# Varying a minibinder against TsaE

The target is tRNA threonylcarbamoyladenosine biosynthesis protein TsaE from a Myxococcales bacterium.

Target sequence: MIGDYTTDSPEATESLACSFADSLSPGSVVALIGELGAGKTCFVRGLARGLDIPESVPVTSPTFAVMNSYLMGRVPLHHFDLYRLSDYDELEAVGFRDFVGGDGIAVVEWADRIQDAMPNEHWQVVITDGLEDNQRVITIGRN

Starting binder: MRKLFKVHFINQKGQVVIEKTFLKLSRKAIFGYRDEFKTIVLENNFKKFIIIEKGEIIYEFIN

Backbone model:
């Protein structure tokens, strides 16, 4: 599903992410890039739907947590936010490597915060504002 | 770096629905989030949340 996409609503962003989940398998890692309010949590909510996590499960930004793990789908979804981490030792403390290549899908915000946090091969999703208020440009790539 | 907490949100069937992981917090700081965790339990009709430090339950709220 590599490409550039334009969405005109949060629901369209969720639907795109739901479709993208079909490209993912256990051990897949996704770098999720975008400014605050760009729609990153909306994208993660769409991934959760594509992994059959019930809609009743609230998907929220990790904020002060390092990770939110959603366990009720066909595979676990691990949503990381590395903003508050300083170095590789702190990644080790949360067991980050066990999730990369592990039992579920890892979605990582602020991955560039720690040099070499991401594996050499990973998915990259960039969300930026479009020309209209609810429009987003979403670029899905492979690194 | 050894201040790692996990918080489990548990549904009415006893399944862990969400696990949150926190690093670099004191026990006082993680307990400061209890009202937020209670809100999550109540708004989503979960059974409970538990806070875990080093494999031990250190706090439990039952809806």

Every structure and outcome here comes from computational prediction, not measurement.

## The binder's strands and amino terminus

Q: Binder Leu4 rests against target Val94. What does Leu4→Trp do?

A: The modelled interface deteriorates. Tryptophan only grazes target Ala93, and binder Leu23 loses target Glu90 and Ala93 while gaining Val66. The ring may be too bulky here.

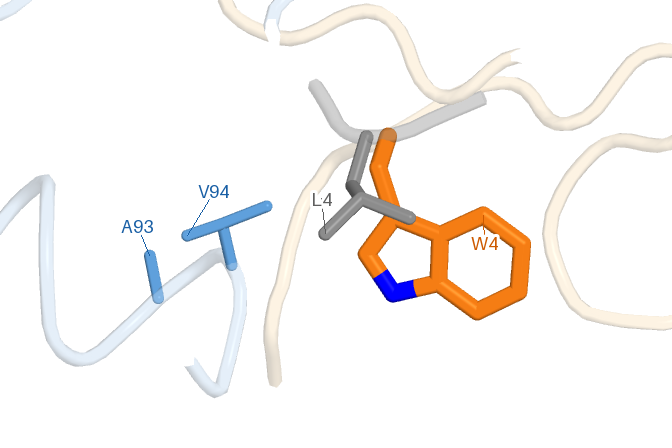
Leu4→Trp beside target Ala93 and Val94, with the old side chain gray, the new one orange and target residues blue. These views use one predicted model apiece and draw its polar contacts as dashes; a bond that most other predictions lack is treated as absent in the text.

Q: What about Val17→Ile, Glu19→Met, Leu23→Trp and Asn44→Met together? The original residues contact, respectively, target Val57/Leu71/Met72, Ser69, Glu90/Ala93/Val94 and Pro58.

A: Predicted binding is weaker. Trp23 adds target Val66 and Leu85, and both methionines reach further, but Ile17 loses target Val57 and neighboring contacts lapse. The larger side chains may unsettle the fit.

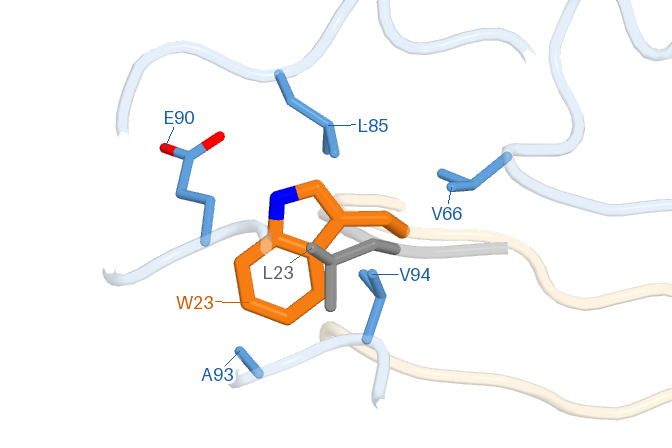
Leu23→Trp with target Val66, Leu85, Glu90, Ala93 and Val94.

Q: Binder Phe22 lies against target Phe64 and Ala65. How does Phe22→Trp fare?

A: It comes out behind in the prediction. Both Trp22 and binder Tyr33 are out of contact with target Phe64, suggesting that the larger ring disrupts an aromatic cluster.

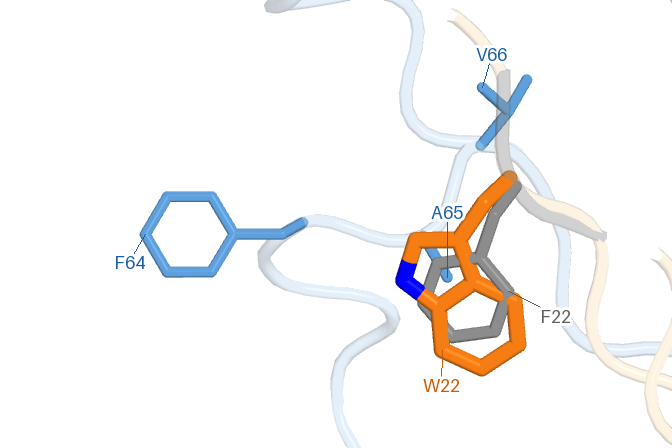
Phe22→Trp with target Phe64, Ala65 and Val66.

Q: What if Leu4→Trp, Phe22→Glu, Lys24→Gly and Asn44→Phe are combined? The old residues meet target Val94, Phe64/Ala65, Arg84/Ser86/Glu90 and Pro58, respectively.

A: The modelled interaction gets much weaker. Glu22 forms a salt bridge with target Arg84, but Gly24 makes no lasting contact. Losing the aromatic ring and adding flexible glycine may both hurt, alongside the already unfavorable Trp4.

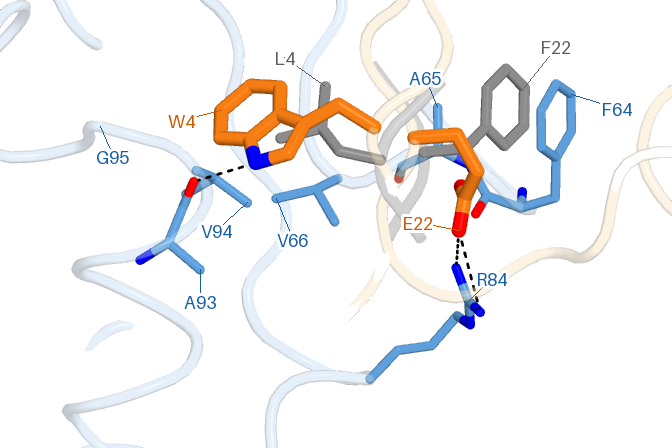
Phe22→Glu and Leu4→Trp near target Phe64, Ala65, Arg84, Ala93 and Val94.

Q: Binder Met1 has no stable contact with the target. Does Met1→Asp matter?

A: Predicted binding is far weaker. Asp1 also stays clear, yet binder Lys24 loses its hydrogen bonds to target Arg84 and Ser86. Long-range repulsion from target Glu90 is conceivable, but the contacts leave so large an effect unexplained.

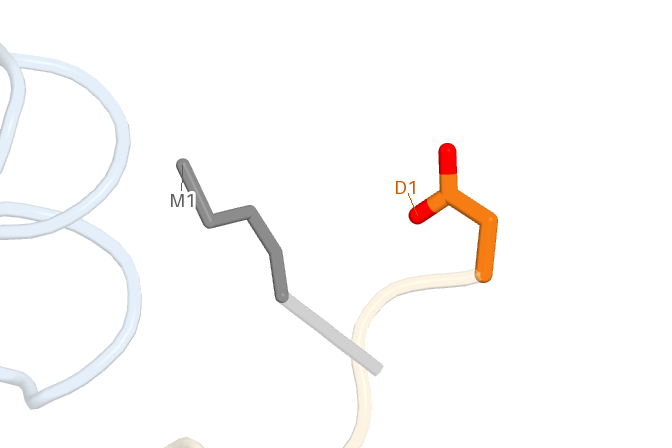
Met1→Asp, with the old binder laid onto the new pose and no target residue close enough to draw.

## Along the paired strand

Q: Binder Val16 touches target Leu71, Glu19 bonds to Ser69, Lys20 to Asn68, and Phe22 meets Phe64 and Ala65. What follows from Val16→Asn, Glu19→His, Lys20→Asp and Phe22→Leu?

A: The modelled interface deteriorates sharply. The hydrogen bonds survive, but Asn16 only brushes target Leu71 and Met72, and Asp20 stops packing against Asn68. Reduced nonpolar coverage may contribute.

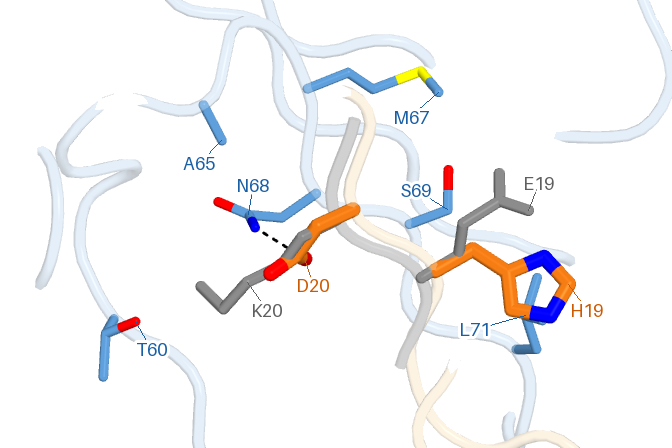
Glu19→His and Lys20→Asp near target Met67, Asn68, Ser69 and Leu71.

Q: How do Leu4→Glu, Val17→Ile, Phe22→Gln and Asn44→His work together? They replace residues touching target Val94, Val57/Leu71/Met72, Phe64/Ala65 and Pro58, respectively.

A: The set is expected to reduce affinity greatly. Glu4 loses contact, Ile17 leaves target Val57, and Gln22 hardly reaches Phe64. Polar side chains probably suit these greasy patches poorly.

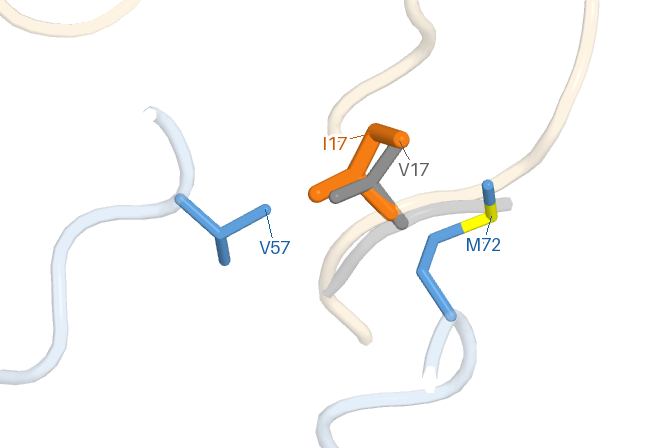
Val17→Ile with target Val57 and Met72.

Q: Binder Leu23 packs against target Glu90, Ala93 and Val94. What does Leu23→Tyr change?

A: Predicted binding stays about level. Tyrosine keeps those contacts and adds target Leu85, so the site appears to accept a ring without rewarding it.

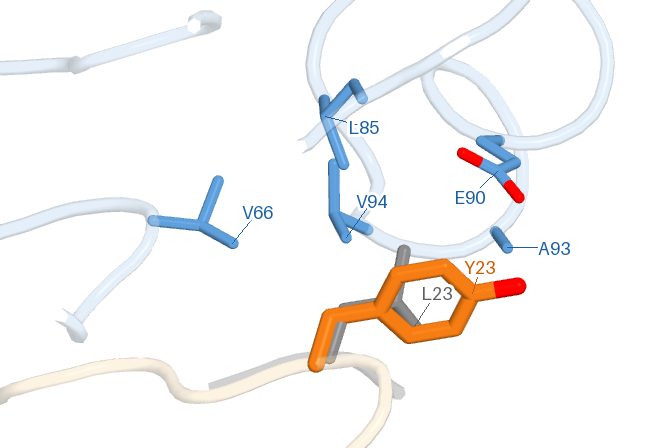
Leu23→Tyr with target Val66, Leu85, Glu90, Ala93 and Val94.

Q: What about Val17→Leu, Glu19→Asp, Lys20→Glu and Leu25→Glu? The first three positions contact target Val57/Leu71/Met72, Ser69 and Asn68, while binder Leu25 has no steady partner.

A: This design comes out behind in the prediction. Glu20 lacks the hydrogen bond to target Asn68, and binder Lys24 loses two of its own, although binder Arg2 engages target Arg84 and Glu90. Added negative charge may be unwelcome.

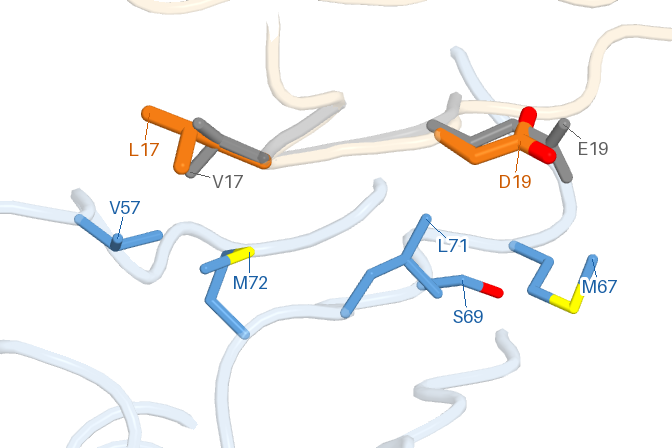
Val17→Leu and Glu19→Asp with target Val57, Met67, Ser69, Leu71 and Met72.

Q: Binder Thr21 makes backbone hydrogen bonds with target Val66 and Met67 and leans on Met67. What does Thr21→Leu do?

A: The modelled interface improves, and this design becomes the baseline. Leucine keeps the strand pairing and reaches target Phe99, while binder Glu19 now touches target Met67. The longer nonpolar side chain probably fills this hydrophobic spot better.

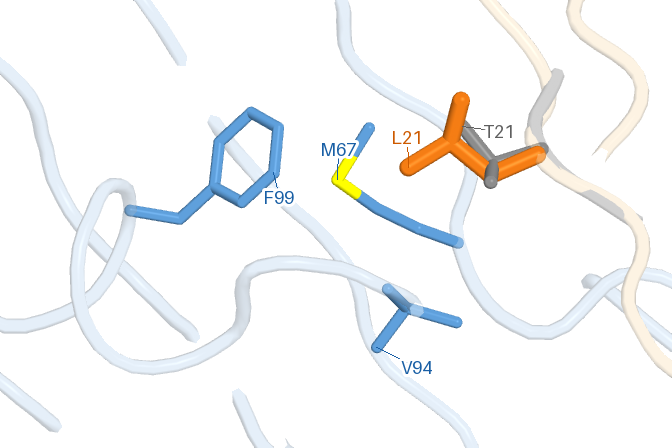
Thr21→Leu with target Met67, Val94 and Phe99.

Q: Binder Lys20 meets target Asn68, Leu21 meets Val66, Met67 and Phe99, and Asn44 and Phe46 touch Pro58. How do Lys20→Glu, Leu21→Trp, Asn44→Ile and Phe46→Trp fare?

A: Predicted binding falls far below the baseline. Trp21 trades target Phe99 for Val94, Glu20 loses the hydrogen bond, and binder Ile18 leaves target Pro58. Crowding by the tryptophans is one possible cause.

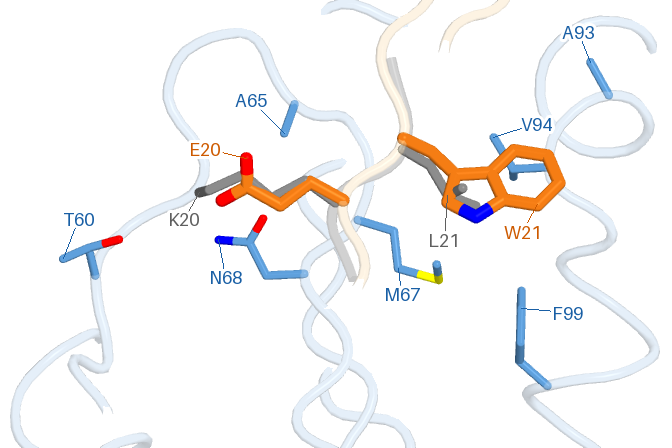
Leu21→Trp and Lys20→Glu near target Met67, Asn68, Val94 and Phe99.

## The amino terminus, strand and helix

Q: What happens with Met1→Arg, at a binder position with no steady target contact?

A: The modelled interaction is essentially unchanged. Arg1 finds no partner either, so positive charge seems tolerated where aspartate is not.

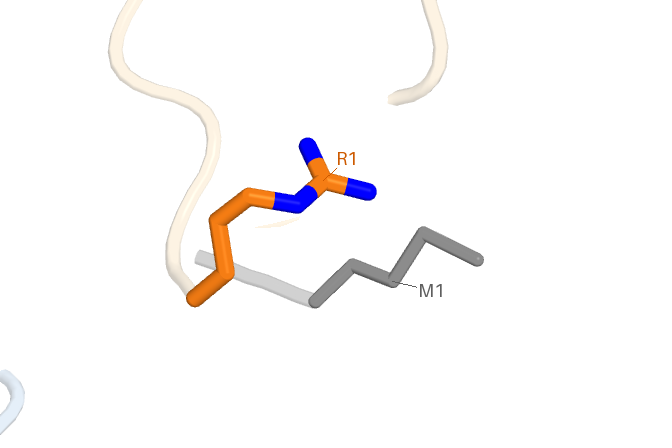
Met1→Arg, with the old binder laid onto the new pose and no target residue near enough to show.

Q: Binder Lys20 packs against and hydrogen-bonds to target Asn68. What does Lys20→His do?

A: It is expected to reduce affinity substantially. Histidine keeps both interactions, and binder Arg2 gains a salt bridge with target Glu90, so the contacts do not account for the drop.

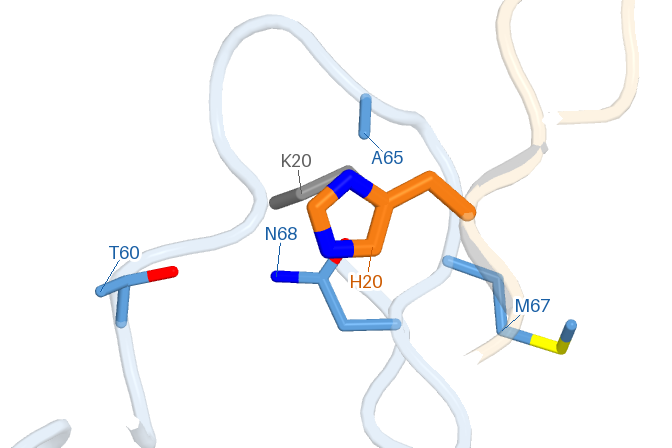
Lys20→His with target Thr60, Ala65, Met67 and Asn68.

Q: What about Ile18→Thr, Lys20→Thr, Leu23→Phe and Tyr33→Thr? The old residues touch target Val57/Pro58/Tyr70, Asn68, Glu90/Ala93/Val94 and Phe64, respectively.

A: The prediction is roughly a tie with the baseline. Thr18 keeps only target Tyr70 and Thr33 loses Phe64, but Phe23 adds Leu85 and binder Arg2 engages target Arg84 and Glu90. Gains may offset losses. Thr20 still bonds to target Asn68, and lysine is apparently not indispensable.

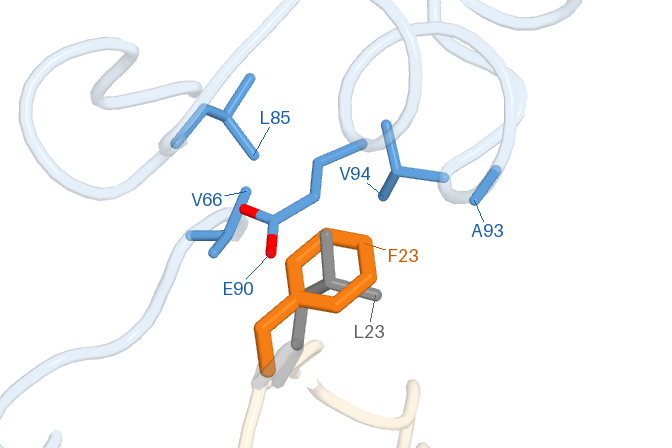
Leu23→Phe with target Val66, Leu85, Glu90, Ala93 and Val94.

Q: How do Lys20→Asn, Leu21→Ala, Leu23→Trp and Tyr33→Trp fare? They replace partners of target Asn68, Val66/Met67/Phe99, Glu90/Ala93/Val94 and Phe64, respectively.

A: The modelled interaction gets much weaker. Ala21 cannot reach target Phe99 and Asn20 stops packing against Asn68, though Trp23 adds Leu85 and a hydrogen bond to Glu90. Thinner packing mid-strand may be responsible, but no mutation is isolated.

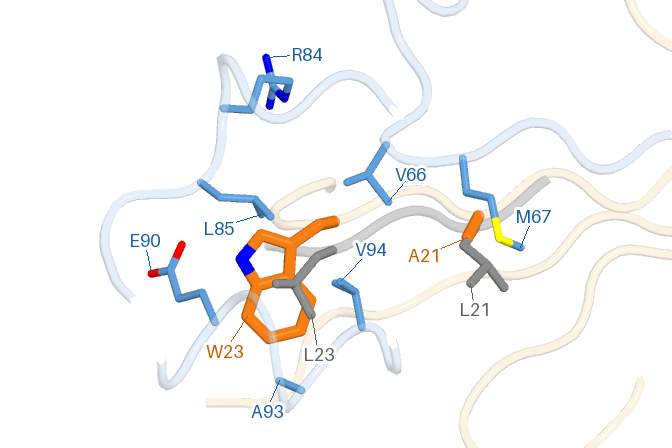
Leu23→Trp and Leu21→Ala near target Met67, Leu85, Glu90 and Val94.

Q: In the baseline, binder Val17 pairs with the backbone of target Leu71 and touches Met72. What does Val17→Leu do?

A: Predicted binding is about the same. Leucine retains both and adds target Val57. The backbone bond may matter more here than side-chain size.

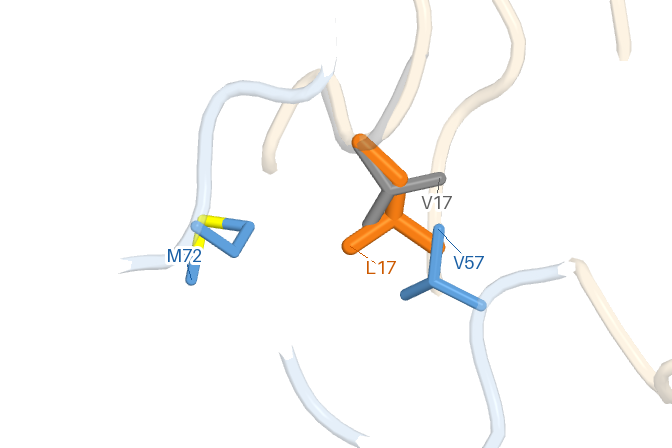
Val17→Leu with target Val57 and Met72.

Q: What results from Met1→Arg, Val17→Ala, Leu21→Thr and Tyr33→His? Binder Met1 has no steady partner, and the others meet target Leu71/Met72, Val66/Met67/Phe99 and Phe64, respectively.

A: The modelled interface holds about even. Ala17 and His33 keep their positions' contacts, while Thr21 loses target Phe99. Since this reverses the earlier favorable mutation, the others may compensate, or leucine's advantage may depend on context.

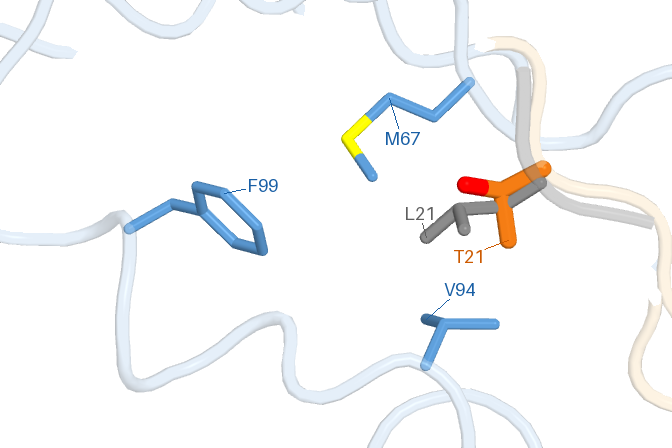
Leu21→Thr with target Met67, Val94 and Phe99.

Q: What about Met1→Arg, Lys24→Leu, Tyr33→Phe and Glu36→Lys? Binder Lys24 bonds to target Arg84, Ser86 and Glu90, Tyr33 touches Phe64, and the other two lack steady contacts.

A: This design comes out ahead in the prediction and becomes the baseline. Leu24 makes no stable contact, but binder Arg2 takes over the hydrogen bond to target Arg84's backbone and the salt bridge with Glu90. Phe33 stays on target Phe64, which Lys36 just brushes. The handover or the more positive charge may help, but no single mutation can be credited.

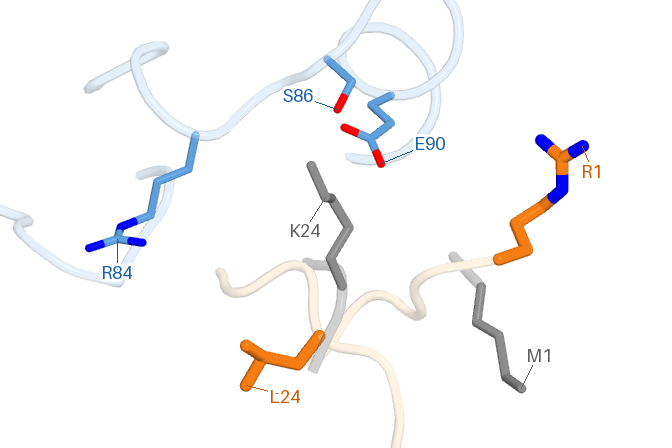
Lys24→Leu and Met1→Arg with target Arg84, Ser86 and Glu90.

## The whole interface

The best design carries Met1→Arg, Thr21→Leu, Lys24→Leu, Tyr33→Phe and Glu36→Lys. Its interface is confidently modelled, and its predicted binding is far stronger than the starting design's.

Final binder: RRKLFKVHFINQKGQVVIEKLFLLLSRKAIFGFRDKFKTIVLENNFKKFIIIEKGEIIYEFIN

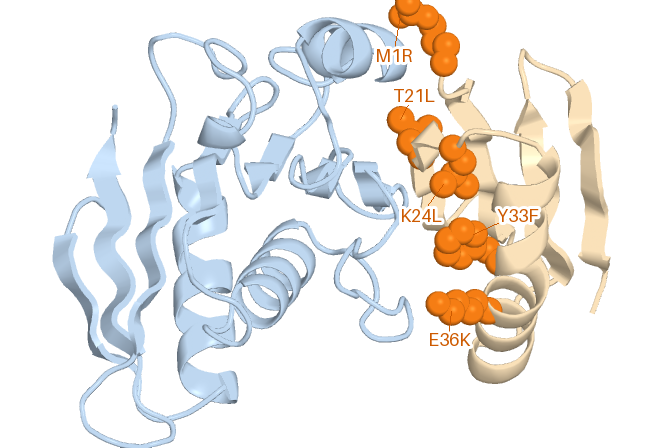
The final complex, with the target pale blue, the binder pale orange and side chains that differ from the start as orange spheres.

The predictions favor a binder strand whose positions 17, 19 and 21 pair with the backbone of target Leu71, Ser69 and Val66/Met67. Along it, they favor leucine at 21 reaching target Met67 and Phe99, phenylalanine at 22 against Phe64, and lysine at 20 beside Asn68. Leucine at binder position 4 suits target Val94, and a basic residue, binder Arg2 in the final design, complements target Glu90. There is more freedom at 17, where valine or leucine serves, and at 23, where leucine or tyrosine does.

The predictions disfavor tryptophan at 4 or 22, aspartate at 1 and histidine at 20. Combinations that add acidic residues or put polar ones on the hydrophobic patches also tend to fare poorly, and extra contacts alone do not ensure stronger predicted binding.